Q: What surface does this minibinder cover?

A: A mostly helical patch on a ClpS core domain-containing adaptor protein from Phycisphaerae, where aromatic and small side chains lie among charged ones. All structures and outcomes here are model predictions, not experimental results.

Q: Here is the target: MNLWQRKMIDRYTRAMEPSKQAQSTPAPNLAPPRLDRLPGWKVLLHNDQSNEFGHVIRTVARVCLLGAQEAFDRTREAHEYGLSLLTVTHREHAELLREQLAEFGLEVTIEPES

And the starting binder: EQEFKKAVLRQVLPVVERLLKGEKVSEDGDDKNFLFAFAPFVRPVPEEELAKFLSDDELDSLESIVENFENGNFDLSKAELKLIKKVIDYVLAQ

Predicted starting complex, target first:
């Protein structure tokens, strides 16, 4: 297992809610869930052959408020492995980030933490 | 990872060369995107590795350039552009 694969695994593990806990949401969603039980949402950058690396790096840094090195690393990961986890946040914010990144031509998806 | 770094620098180099010829940094952000990408390449390089081919004055200038790029300042003198090119050429020759 190389350093990049370990880093990717650690990032996914940290982004997930505690693994010892079977996360359950109450059946009705009319009230806000308890904070420690609300699943986060992953924002995922996909490999993109239509955009120059500088565009991706700077866009991700500015929209996701990542440092320049983090944005560089996330762009490299997407390029080399097809997918990169940009951040984990609450659903509404993840939806906004996906929309903003898509406006700059980036291929981004969101999904709940498992 | 070294191949990705070189690929990024190959995209930055033409921008630096156009600016050295007297062109201005484009306002639409394409040039700024490429210049911005130079900073995260330099930051992880140990100063002692850069010192093998850069003077103390060049190291100080490089740090200033990198800080300016990170802060969205892309105003560059010809001396700064030549320094950026010097770094890129050295890395691509490795």
């Amino acid at each position: 297992m190389n350093l990049w694969q370990r880093k990717m695994i650690d990032r996914y593990t940290r982004a997930m809610e505690p693994s010892k806990q079977a996360q359950s949401t109450p059946a009705p969603n009319l009230a806000p869930p308890r904070l420690d039980r609300l699943p986060g949402w992953k924002v995922l950058l996909h490999n993109d052959q239509s955009n120059e690396f500088g565009h991706v790096i700077r866009t991700v840094a500015r929209v996701c408020l990542l440092g320049a090195q983090e944005a560089f690393d996330r762009t490299r990961e997407a390029h080399e492995y097809g997918l990169s986890l940009l951040t984990v946040t609450h659903r509404e914010h993840a939806e906004l980030l996906r929309e903003q990144l898509a406006e700059f031509g980036l291929e981004v998806t969101i999904e709940p933490e498992s | 990872e070294q191949e990705f770094k070189k690929a990024v620098l190959r995209q930055v180099l033409p921008v630096v060369e156009r600016l050295l010829k007297g062109e201005k940094v484009s306002e639409d952000g394409d040039d700024k995107n490429f210049l911005f990408a130079f900073a995260p390449f330099v930051r992880p390089v140990p100063e002692e590795e850069l010192a093998k081919f850069l003077s103390d004055d060049e190291l100080d200038s490089l740090e200033s350039i990198v800080e300016n790029f990170e802060n969205g300042n892309f105003d560059l003198s010809k001396a700064e552009l030549k320094l950026i090119k010097k770094v890129i050429d050295y890395v691509l020759a490795q």

Binder Phe4, in helix 1, nestles against target Phe53, Phe72, Thr75, Arg76 and His79. Does Phe4Leu help or hurt?

A: It hurts predicted binding, and the mutant cannot be placed reliably. Leucine probably fills this site less well than a flat ring. The starting design stays the parent, the best so far, on which the next mutant is built.

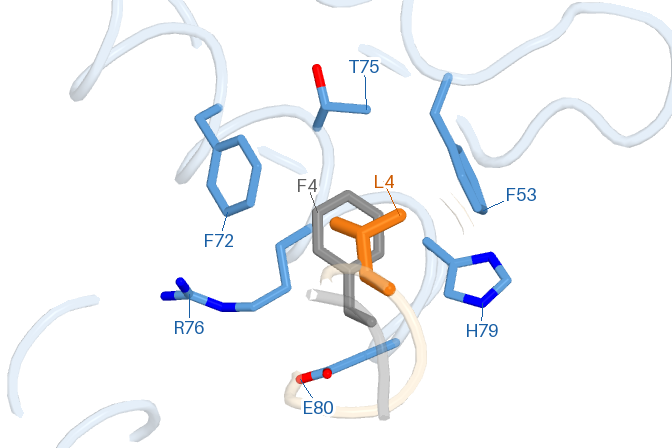
Phe4Leu (old side chain gray, new orange) overlaid on the parent's pose, with target Phe53, Phe72 and His79 in blue. These views use one predicted model apiece and draw its polar contacts as dashes; only those that persist from model to model count as bonds in the text.

Q: Binder Gly29, in a loop, grazes target Arg58. Is Gly29Glu an improvement or a regression?

A: Neither; it is predicted to perform on par, and is not kept. The glutamate forms salt bridges with target Arg58 and Arg62, while binder Pro44 leaves target Gln69. Surface charge pairs may scarcely repay the cost of shedding water.

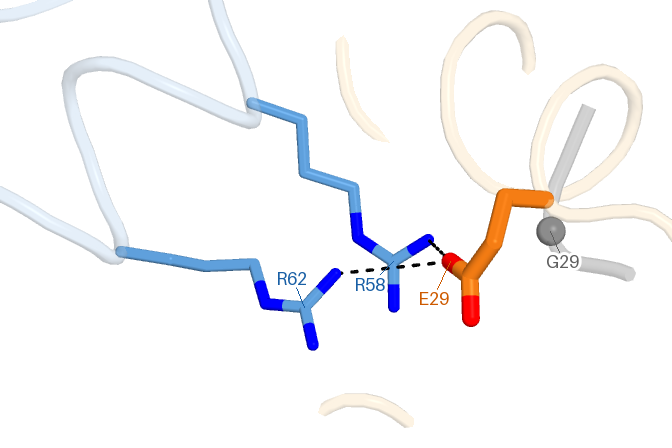
Gly29Glu beside target Arg58 and Arg62.

Q: Binder Pro40, in helix 2, rests on target Ala68, Gln69 and Phe72. Is Pro40His a weaker or stronger partner?

A: Much weaker, the prediction suggests, with no dependable pose. Histidine may be too bulky here.

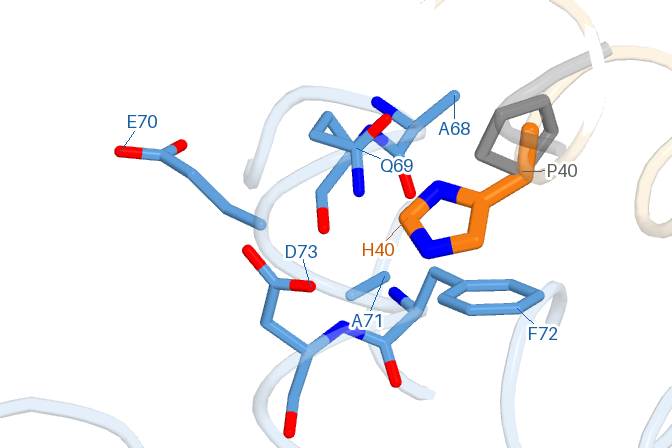
Pro40His overlaid on the parent's pose, near target Ala68, Gln69 and Phe72.

Q: Binder Glu1 makes a backbone hydrogen bond to target Glu80. Binder Asn33, in helix 2, lies against target Gly54, His55 and Arg58, hydrogen-bonding to the arginine. Does Glu1Asp/Asn33Tyr help or hurt?

A: It is predicted to hurt, leaving the placement uncertain. Tyrosine could crowd the target helix, but the two effects cannot be separated.

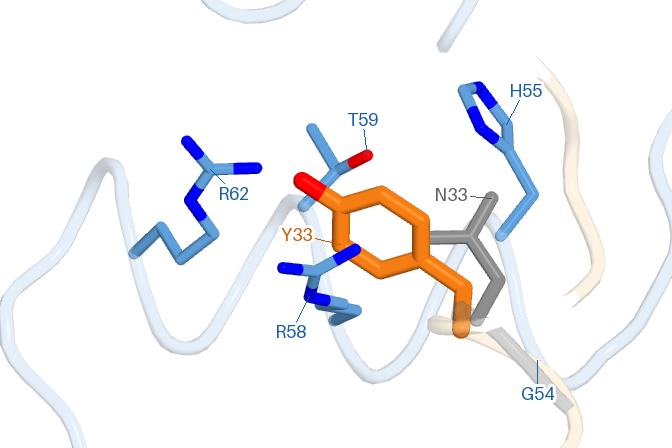
Asn33Tyr overlaid on the parent's pose, near target Gly54, His55 and Arg58.

Q: Glu1Ser/Phe34Arg changes that same first residue and binder Phe34, which leans on target Glu52 from helix 2. Improvement or regression?

A: A large predicted improvement, making this the parent. Ser1 keeps the backbone bond and adds a hydrogen bond to target Glu80, and Arg34 forms a salt bridge with target Glu52, though binder Phe36 loses target Ala61. Both mutations plausibly suit their acidic neighbors, and neither can take sole credit.

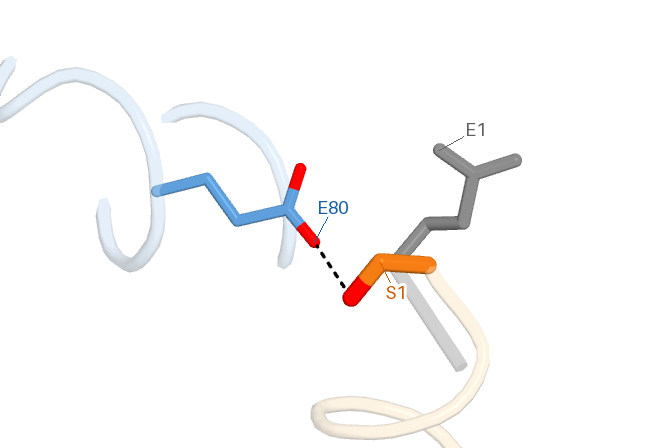
Glu1Ser beside target Glu80.

Q: Binder Phe4 still sits among target Phe53, Phe72 and their neighbors. Is Phe4Asp weaker or stronger?

A: Far weaker in the model, which finds no convincing arrangement. Losing the ring and burying a charge among aromatics is probably costly.

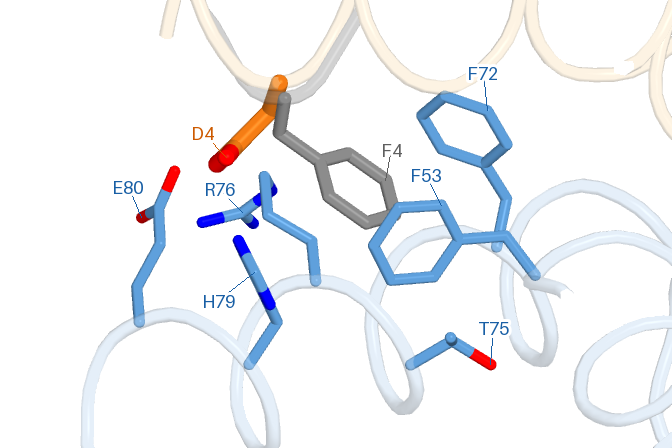
Phe4Asp overlaid on the parent's pose, among target Phe53, Phe72 and Arg76.

Q: Binder Lys5, in helix 1, now just brushes target Phe72, and binder Ala37, in helix 2, skims target Gly54, Ile57 and Phe72. Does Lys5Arg/Ala37Lys help or hurt?

A: It hurts computed binding badly, and no clear pose emerges. A long, charged lysine may not fit in alanine's space, although Lys5Arg could contribute.

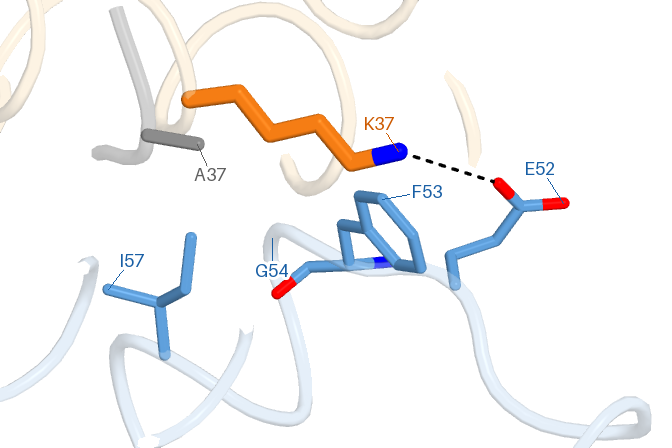
Ala37Lys near target Phe53, Gly54 and Ile57.

Q: Binder Pro40 contacts target Ala68, Gln69 and Phe72, now with a backbone hydrogen bond to Gln69. Is Pro40Val an improvement or a regression?

A: A predicted improvement, and the new parent. Valine keeps those contacts and may suit the helix better than rigid proline. Elsewhere, binder Lys5 settles onto target Phe72 and binder Gln11 bonds to the backbone of target Asn51, while binder Ser1, Ala7 and Phe36 lose some contact.

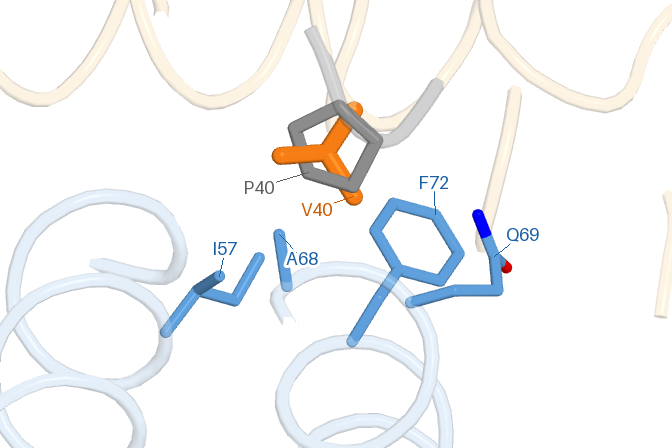
Pro40Val with target Ala68, Gln69 and Phe72.

Q: Binder Ala37 lightly meets target Gly54 and Ile57, and binder Phe74, in a loop, lies on target Arg58. Is Ala37Val/Phe74Ile a weaker or stronger partner?

A: Much weaker, as modelled. Val37 presses on Gly54 and Ile57, but Ile74 makes no lasting contact, and binder Lys5, Gln11 and Phe36 lose interactions. Either crowding by valine or the missing ring could be responsible.

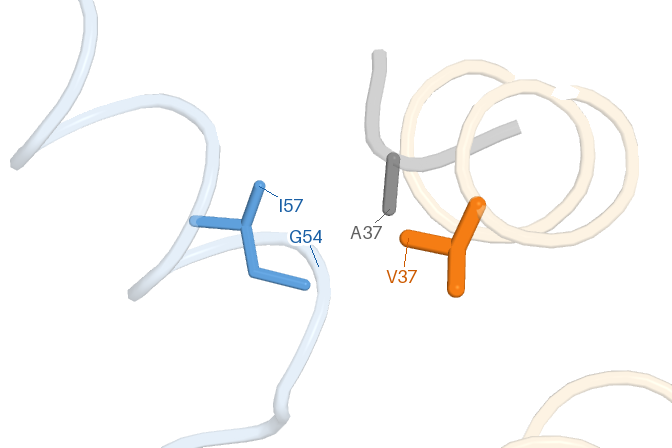
Ala37Val with target Gly54 and Ile57.

Q: Binder Asn33 touches target Gly54 and His55 and hydrogen-bonds to Arg58, while binder Val66, in helix 4, has no regular target contact. Does Asn33Lys/Val66Met help or hurt?

A: It is expected to hurt greatly, and the pose is unresolved. Lysine beside arginine could be repulsive, but methionine might also disturb the binder's fold.

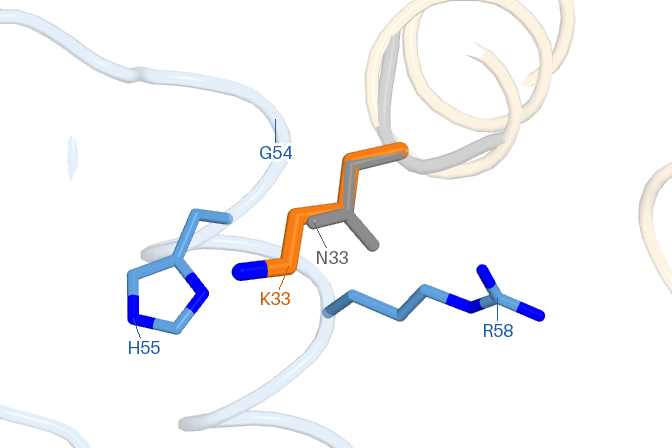
Asn33Lys overlaid on the parent's pose, near target Gly54, His55 and Arg58.

Q: Phe4Tyr/Arg34Lys alters the binder's ring against target Phe53 and Phe72 and its salt bridge to target Glu52. Improvement or regression?

A: A large predicted regression, without a trustworthy pose. The added hydroxyl may not fit, or lysine may pair less well; this mutant cannot say which.

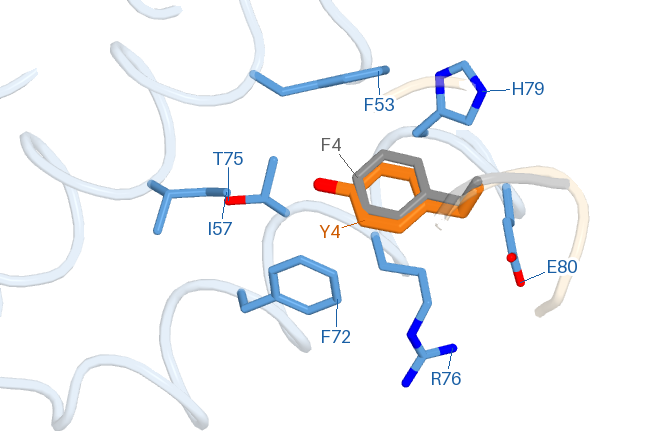
Phe4Tyr among target Phe53, Phe72, Thr75 and His79.

Q: Asn33Asp changes only the binder's hydrogen-bond partner for target Arg58. Weaker or stronger?

A: Far weaker by prediction, with no settled placement. Aspartate might seem a natural match for arginine, so the result suggests that this spot depends on asparagine's neutral amide.

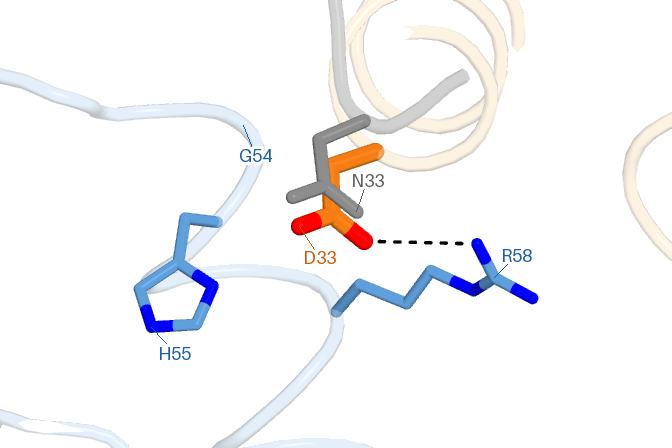
Asn33Asp with target Gly54, His55 and Arg58.

Q: Binder Arg43, in helix 2, lies against target Trp4. Does Arg43Lys help or hurt?

A: It hurts in the prediction. Lysine still touches that tryptophan, so the contacts do not explain the drop.

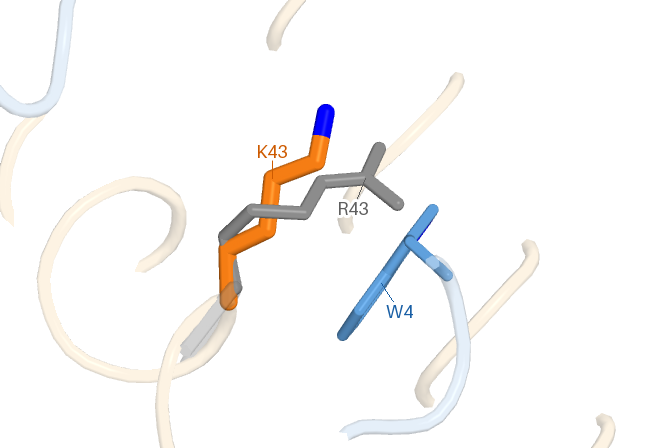
Arg43Lys beside target Trp4.

Q: Binder Gln11, in helix 1, rests on target Phe53 and hydrogen-bonds to the target backbone at Asn51 and Phe53. Is Gln11Trp an improvement or a regression?

A: A steep computed regression, with no reliable docking. Tryptophan is much larger and probably cannot reproduce those bonds.

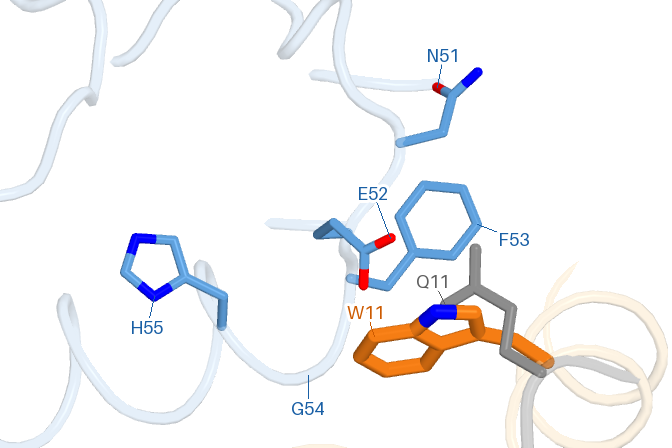
Gln11Trp overlaid on the parent's pose, near target Asn51, Glu52 and Phe53.

Q: Binder Ala7, in helix 1, hardly reaches target Phe53. Is Ala7Val a weaker or stronger partner?

A: Much weaker, the model indicates. Valine does pack against Phe53, and binder Ser1 and Phe36 regain contacts, but binder Lys5 and Val8 lose target Phe72, and binder Gln11 loses target Asn51. The extra bulk may lever helix 1 away.

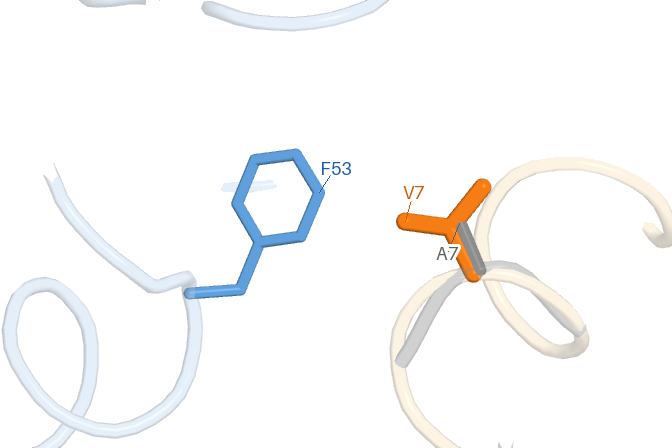
Ala7Val beside target Phe53.

Q: Binder Glu47, in helix 3, has only glancing contact with target Met1, Asn2 and Leu3. Does Glu47Asn help or hurt?

A: It hurts predicted binding severely. Asparagine finds no stable partner, the pose shifts, and binder Gln11 and Val40 lose hydrogen bonds to target Asn51 and Gln69, respectively. Why so peripheral a residue matters is unclear.

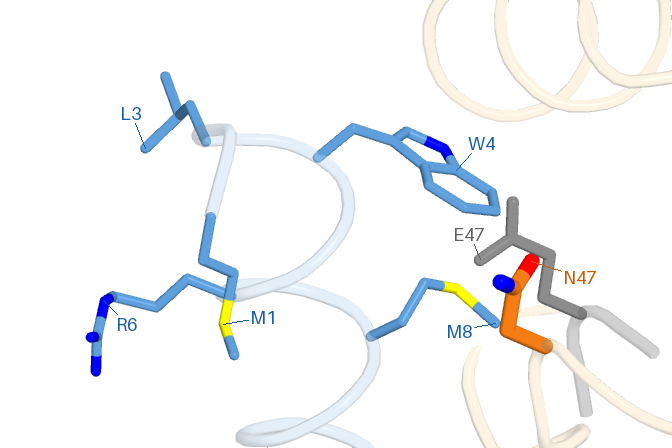
Glu47Asn near target Met1, Leu3 and Trp4.

Q: Binder Val40 sits against target Ala68, Gln69 and Phe72, with its backbone bond to Gln69. Is Val40Gly an improvement or a regression?

A: An improvement in predicted binding, and it becomes the parent. Glycine only skims those residues, and the binder shifts. Its Ala7 packs against target Phe53, its Asn33 against target Arg58, and its Ser1 regains the backbone bond to target Glu80, though its Gln11 loses contacts. Removing the side chain may let the rest seat better.

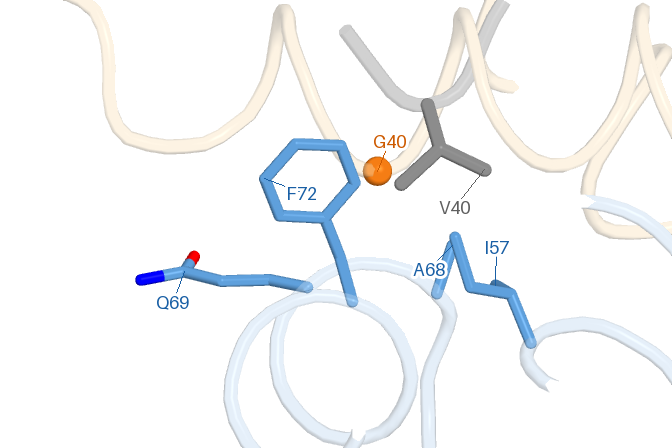
Val40Gly with target Ala68, Gln69 and Phe72.

Q: Binder Asn33 now contacts target Gly54, His55 and Arg58, still hydrogen-bonded to the arginine. Is Asn33Thr weaker or stronger?

A: Far weaker, as computed. Threonine keeps the packing but lacks the hydrogen bond, again suggesting that the amide's reach and chemistry matter.

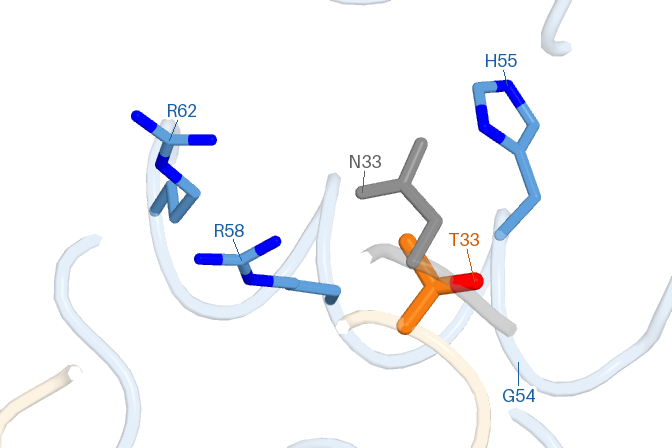
Asn33Thr with target Gly54, His55 and Arg58.

Q: Which design ranks highest overall?

A: The one carrying Glu1Ser/Phe34Arg/Pro40Gly, predicted to bind far better than the start, with a confidently modelled interface: SQEFKKAVLRQVLPVVERLLKGEKVSEDGDDKNRLFAFAGFVRPVPEEELAKFLSDDELDSLESIVENFENGNFDLSKAELKLIKKVIDYVLAQ

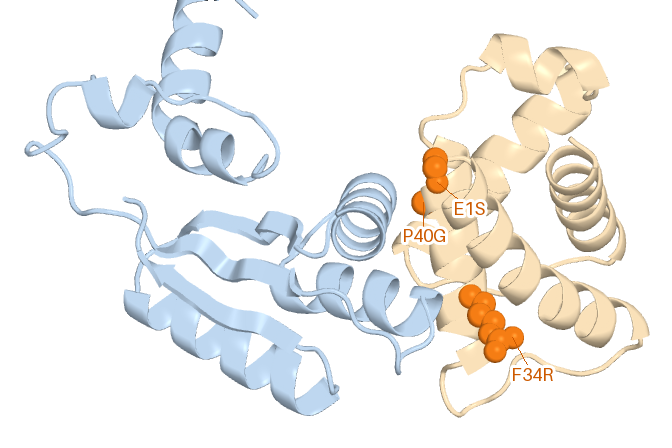
The final complex, with the target pale blue, the binder pale orange and side chains that differ from the start as orange spheres.

Q: So what does this target want from a binder?

A: The predictions favor phenylalanine at binder position 4, with Ala7 and Val8 alongside, covering target Phe53 and Phe72. They favor asparagine at binder position 33, hydrogen-bonded to target Arg58, on which binder Phe36 and Phe74 also rest. Binder Ser1 and Arg34, tested as a pair, suit target Glu80 and Glu52. At binder position 40, glycine ranks above valine, then proline, with histidine far behind.

They disfavor replacing binder Phe4 or Asn33, adding bulk at binder positions 7, 11 and possibly 37, and even the mild changes tried at binder Arg43 and Glu47. A new local contact is no guarantee of better predicted binding; the fit of the whole interface seems to matter more.